# Nanobody substitutions against a gammaproteobacterial PAS domain-containing protein

Target PAS domain-containing protein: MSNTTQKHFIVEQFPLPTWVSDEKGLILFCNTECTKYWRDTSPPLFQQWLDFVYPADLEEVKNKWLDAIRLRSRIEFKCRLLHKTHYYRWCKISIQLSKYHESSQENEWFISFLDIDQDIQ

Starting nanobody, numbered sequentially: QVQLVESGGGLVQPGGSLRLSCAASGFTLSLFGASWVRQAPGEGFEWVSSISVLGITYDGDSAKGRFTTSRDDAKNTLYLQMSNLQPEDTGVYYCATPIVVSRGRAEISWGQGTQVTVSS

All structures and binding changes here are computed, not measured.

## Phe32 to Leu and Val53 to Trp

For this pair, the model expects binding to fall sharply from the starting design, the initial reference. There, Phe32 (CDR1) touches target Pro55, and Val53 (CDR2) meets target Leu50 and Leu58. The mutant cannot be placed reliably, so neither substitution can be singled out.

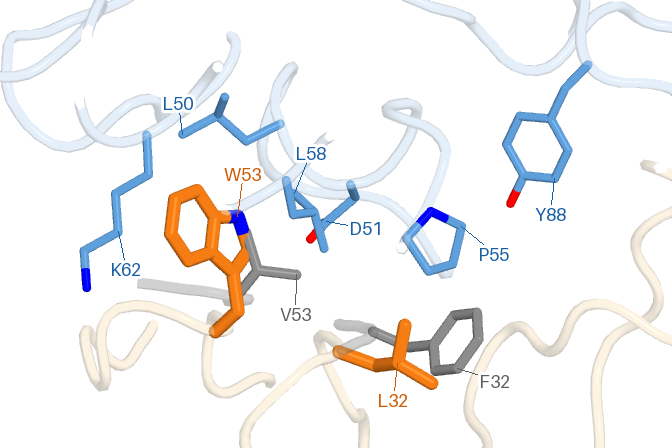
Val53 to Trp and Phe32 to Leu near target Leu50, Pro55 and Leu58, with old side chains gray, new ones orange and target residues blue. In every panel, a dashed line is a polar contact in that particular model; the text follows the consensus of the predictions, so the two can differ.

## Ile56 to Asp

This substitution reduces predicted affinity. Ile56 (CDR2) lies against target Lys24, and its backbone hydrogen-bonds to target Gln48. Aspartate could pair with the lysine but offers less nonpolar surface; the mutant's uncertain pose leaves the cause open.

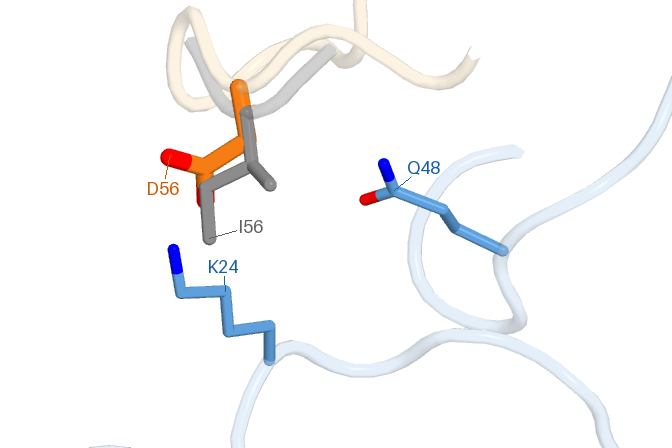
Ile56 to Asp near target Lys24 and Gln48.

## Ser52 to His

For this binder, Ser52 to His greatly hinders modelled binding. The CDR2 serine touches and hydrogen-bonds to target Gln48. No dependable pose emerges, but a ring may be too large here.

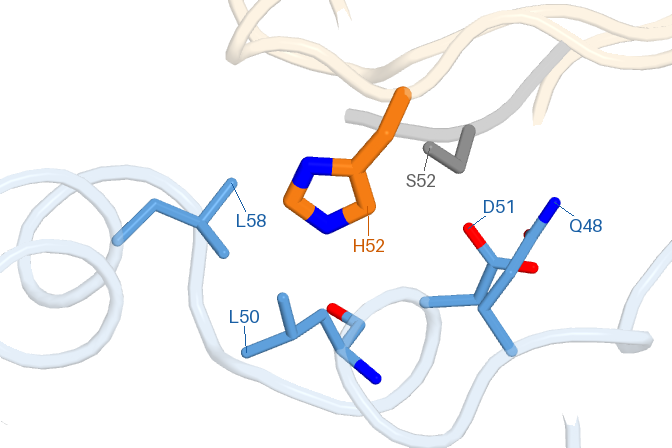
Ser52 to His near target Gln48 and Leu50.

## Tyr58 to Trp and Arg105 to Ile

The model expects binding to fall steeply with these substitutions. Tyr58 (CDR2) rests on target Leu26 and Gln48, and Arg105 (CDR3) on target His86 and Tyr87. With the mutant's placement unresolved, either change could be responsible.

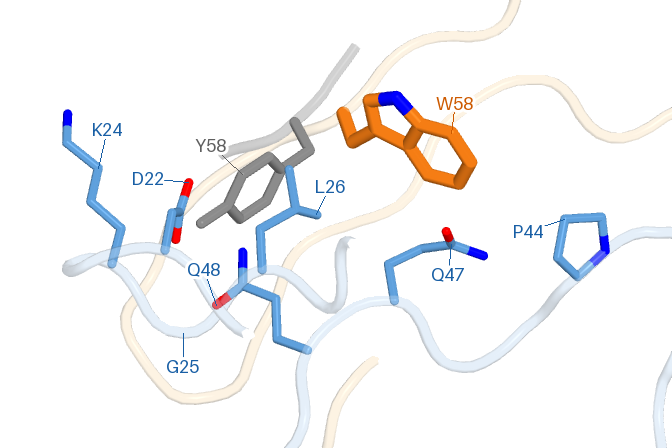
Tyr58 to Trp near target Leu26 and Gln48.

## Tyr58 to Trp and Arg103 to Tyr

These substitutions reduce computed affinity, again without a reliable pose. Arg103 (CDR3) only grazes target Tyr87. Suspicion falls on Trp58, shared with the previous mutant, although it is never tested alone.

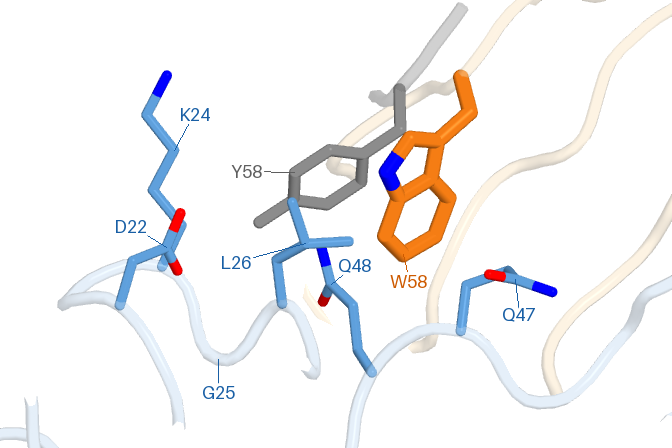
Tyr58 to Trp near target Lys24, Leu26 and Gln48.

## Ile56 to Asp and Gly104 to Leu

For this binder, the pair helps predicted binding, and the mutant becomes the reference. Leu104 (CDR3) keeps glycine's backbone hydrogen bond with target Tyr88 and adds side-chain packing against target Tyr54 and Tyr88. Asp56 still touches target Lys24 but loses the bond to Gln48. Because Asp56 alone is unfavorable, the gain probably comes from leucine covering the aromatic rings.

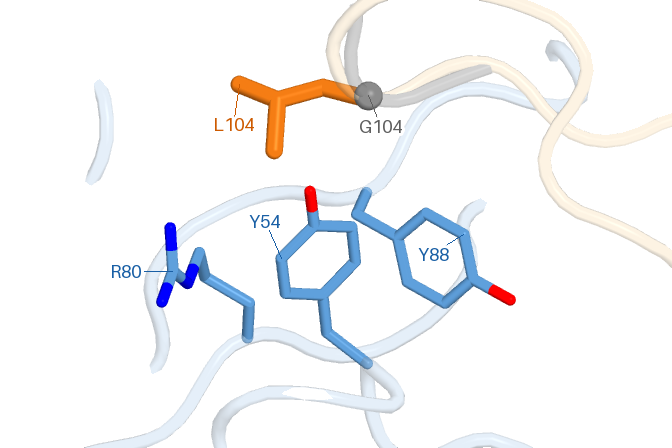
Gly104 to Leu near target Tyr54, Arg80 and Tyr88.

## Gly33 to Tyr

For Gly33 to Tyr, the model expects binding to drop markedly. The CDR1 glycine makes only marginal contact with target Asp51. Tyrosine may not fit the available space, though the pose is too uncertain to tell.

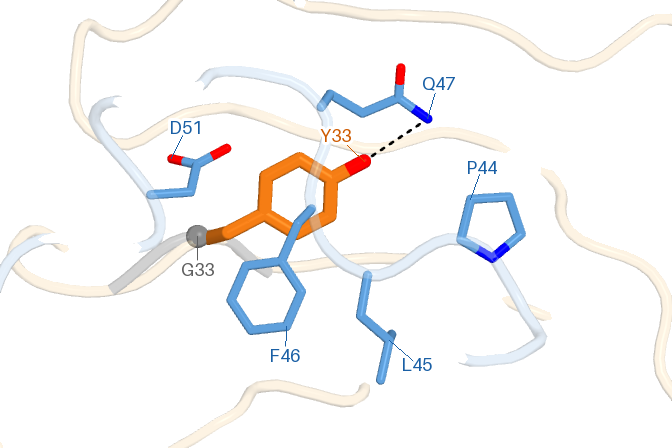
Gly33 to Tyr near target Phe46, Gln47 and Asp51.

## Ser35 to Asn and Val53 to Thr

These substitutions strongly reduce predicted affinity. Asn35 (CDR1) touches target Leu45 but lacks serine's hydrogen bond to its backbone. Thr53 retains target Leu58 while losing Leu50 and a backbone hydrogen bond to Asp51. Both losses plausibly contribute.

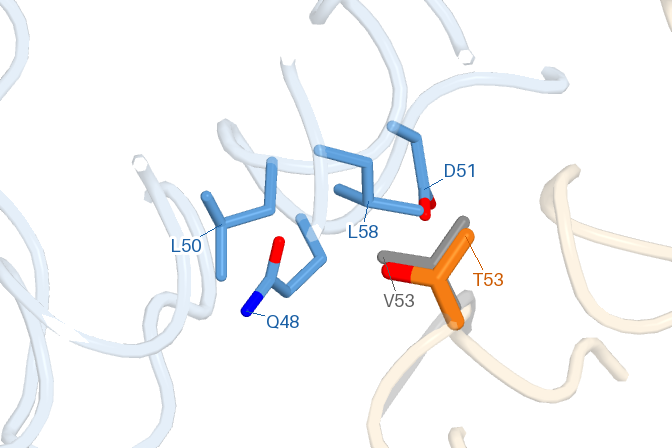
Val53 to Thr near target Leu50, Asp51 and Leu58.

## Leu54 to Phe

For this binder, Leu54 to Phe hinders computed binding. The CDR2 phenylalanine keeps target Leu50 and Lys62 but loses Gln48, and neighboring Val53 loses its contact with target Leu50 and its bond to Asp51. The ring may displace the loop, at a cost that new contacts from binder Tyr58 do not repay.

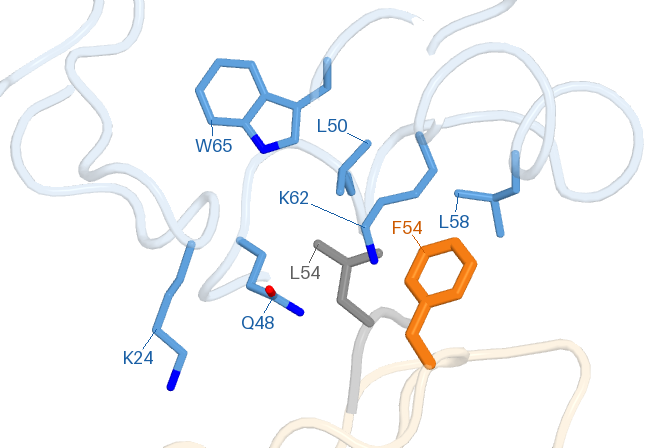
Leu54 to Phe near target Gln48, Leu50 and Lys62.

## Ser50 to Lys

The model expects binding to weaken with this substitution. Ser50 (CDR2) scarcely reaches target Leu45 and Gln47, whereas lysine lies along Gln47 and forms a salt bridge with Asp51. However, binder Val53 loses its bond to that aspartate, and Leu31 leaves target Pro55. The charge pair may not offset these losses and the cost of burying lysine.

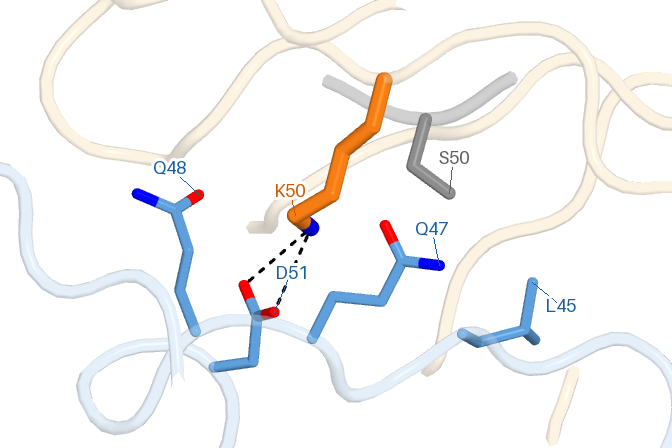
Ser50 to Lys near target Gln47 and Asp51.

## Ser35 to Tyr and Ile108 to Phe

This pair greatly reduces modelled affinity. Ser35 bonds to the target Leu45 backbone, and Ile108 (CDR3) contacts target Leu45 and Phe46. Two added rings could crowd this patch, but no trustworthy pose confirms it.

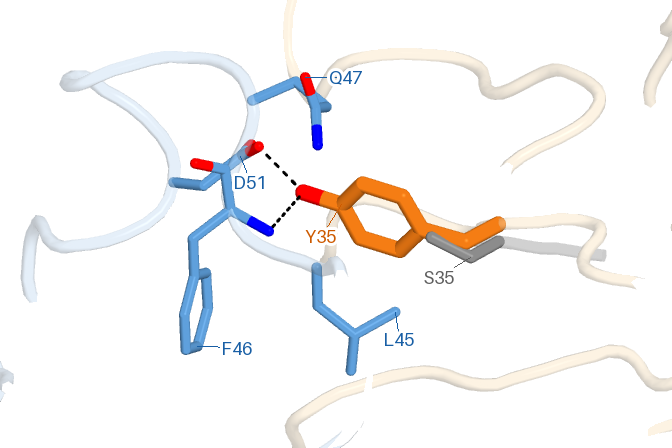
Ser35 to Tyr near target Leu45 and Phe46.

## Pro98 to Ile

For this binder, Pro98 to Ile helps predicted binding, and it joins the reference. The CDR3 proline contacts only target Phe46, while isoleucine also reaches target Phe52 and Leu82. The branched side chain probably fills this hydrophobic recess more completely.

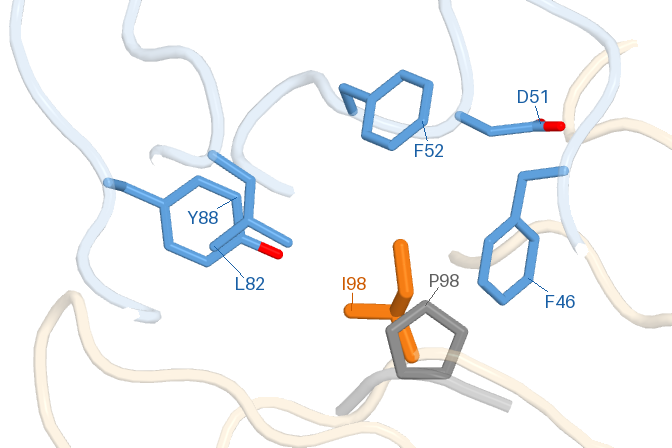
Pro98 to Ile near target Phe46, Phe52 and Leu82.

## Val53 to Thr

For Val53 to Thr alone, the model expects binding to fall. Threonine preserves the backbone bond to target Asp51 and the Leu58 contact, but no longer packs against Leu50 or Asp51. The shapes are similar, suggesting that a hydroxyl suits this leucine-lined site less than a methyl.

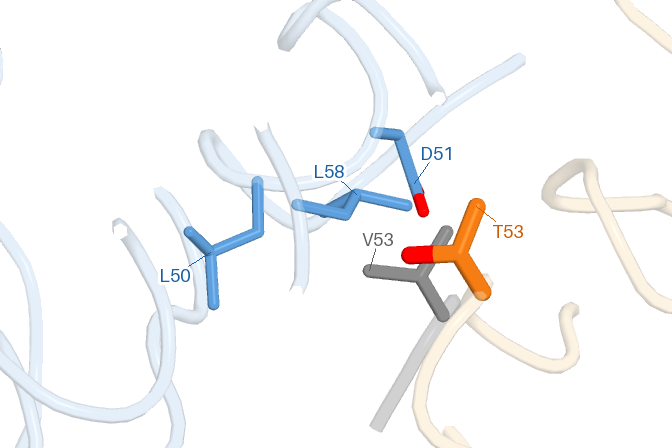
Val53 to Thr near target Leu50, Asp51 and Leu58.

## Ala106 to Gln

This substitution sharply reduces predicted affinity. Ala106 (CDR3) nestles against target Leu82 and Tyr88 while its backbone bonds to target His86. A long polar side chain may disrupt that close approach, although the mutant's pose is unreliable.

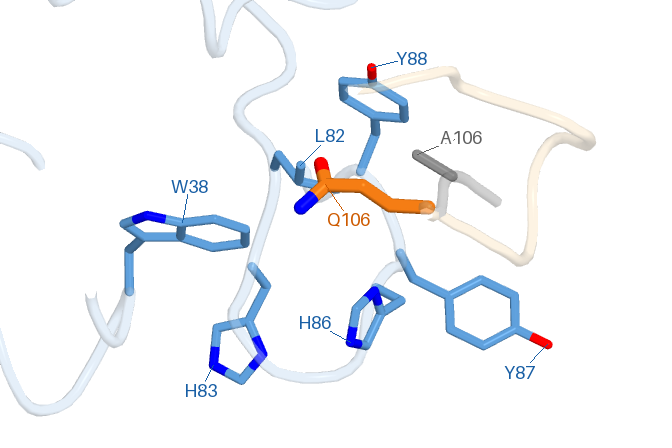
Ala106 to Gln, overlaid on the earlier design's pose, near target Leu82, His86 and Tyr88.

## Gly33 to Arg and Leu104 to Gly

For this binder, the combination hinders modelled binding. Unlike glycine, Arg33 hydrogen-bonds to target Gln47 and Gln48 and forms a salt bridge with Asp51, but binder Ser35 loses its bond to target Leu45. Gly104 keeps its backbone bond while giving up packing against target Tyr54 and Tyr88. That loss fits the earlier gain with leucine, though the two effects cannot be separated.

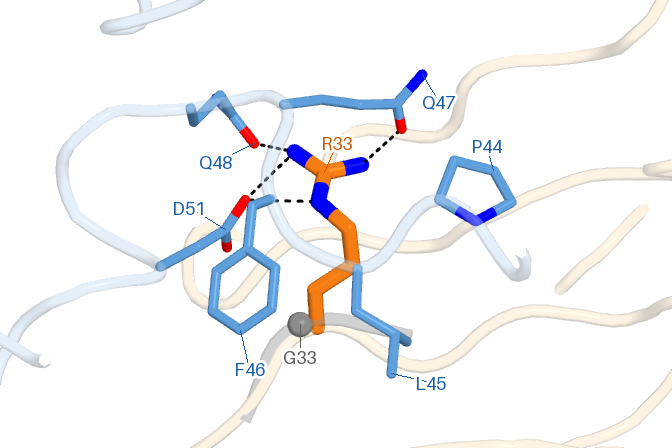
Gly33 to Arg near target Gln47, Gln48 and Asp51.

## Ser50 to Tyr

For Ser50 to Tyr, the model expects binding to hold roughly steady, and the reference is unchanged. Tyrosine trades serine's hydrogen bond to the target Leu45 backbone, present in this reference, for bonds to Asp51 and the Gln48 backbone, plus contact with Gln47. Binder Val53 meanwhile loses its hold on target Asp51, so gains and losses appear to cancel.

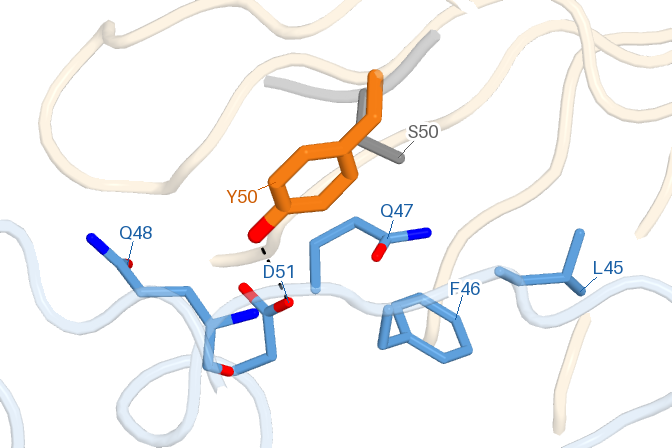
Ser50 to Tyr near target Gln47, Gln48 and Asp51.

## Phe32 to Tyr

This substitution enhances predicted affinity and is retained. Both rings rest on target Pro55, and the hydroxyl shows no new bond. Elsewhere, binder Leu31, Val100 and Ile108 gain contacts with target Pro55, Tyr54 and His86, respectively, while Ile98 and Ala106 lose some. These shifts do not clearly explain the gain.

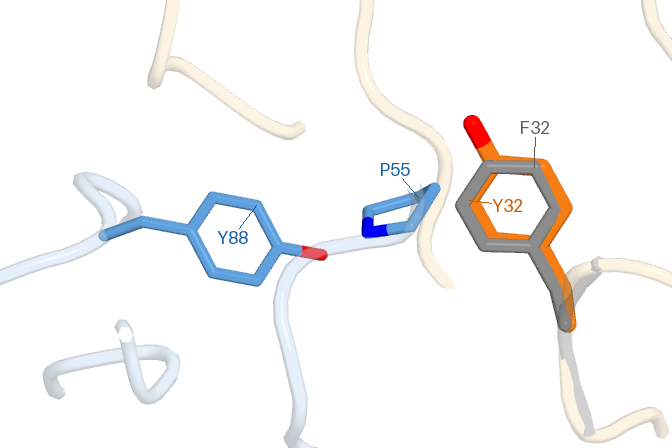
Phe32 to Tyr near target Pro55 and Tyr88.

## Final design and interface preferences

The best design carries Phe32 to Tyr, Ile56 to Asp, Pro98 to Ile and Gly104 to Leu. It is predicted to bind far better than the starting nanobody, with a confidently modelled interface.

Final sequence: QVQLVESGGGLVQPGGSLRLSCAASGFTLSLYGASWVRQAPGEGFEWVSSISVLGDTYDGDSAKGRFTTSRDDAKNTLYLQMSNLQPEDTGVYYCATIIVVSRLRAEISWGQGTQVTVSS

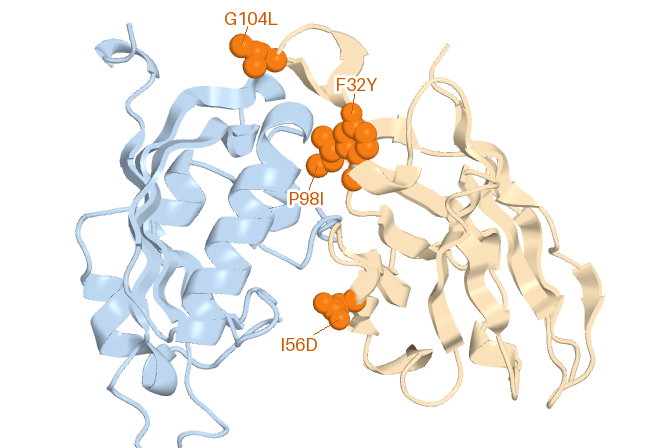
The final complex, with the target pale blue, the binder pale orange and substituted side chains as orange spheres.

The predictions favor aliphatic CDR3 side chains against the target's hydrophobic surfaces: Ile98 at target Trp38, Phe46 and Leu82, and Leu104 at target Tyr54 and Tyr88, alongside binder Val100. Backbone hydrogen bonds from binder positions 104 and 106 anchor this loop to target Tyr88 and His86. Elsewhere, they favor Tyr32 on target Pro55, and Val53 and Leu54 around target Leu50. Asp56 is carried along without evidence of its own benefit.

Small residues appear preferable at binder positions 33, 52 and 106, and probably at 35, where serine bonds to the target Leu45 backbone. The predictions disfavor a polar residue at 53, phenylalanine at 54 and, tentatively, tryptophan at 58. Binder position 50 tolerates tyrosine, but neither mutant that adds a salt bridge to target Asp51 improves computed binding.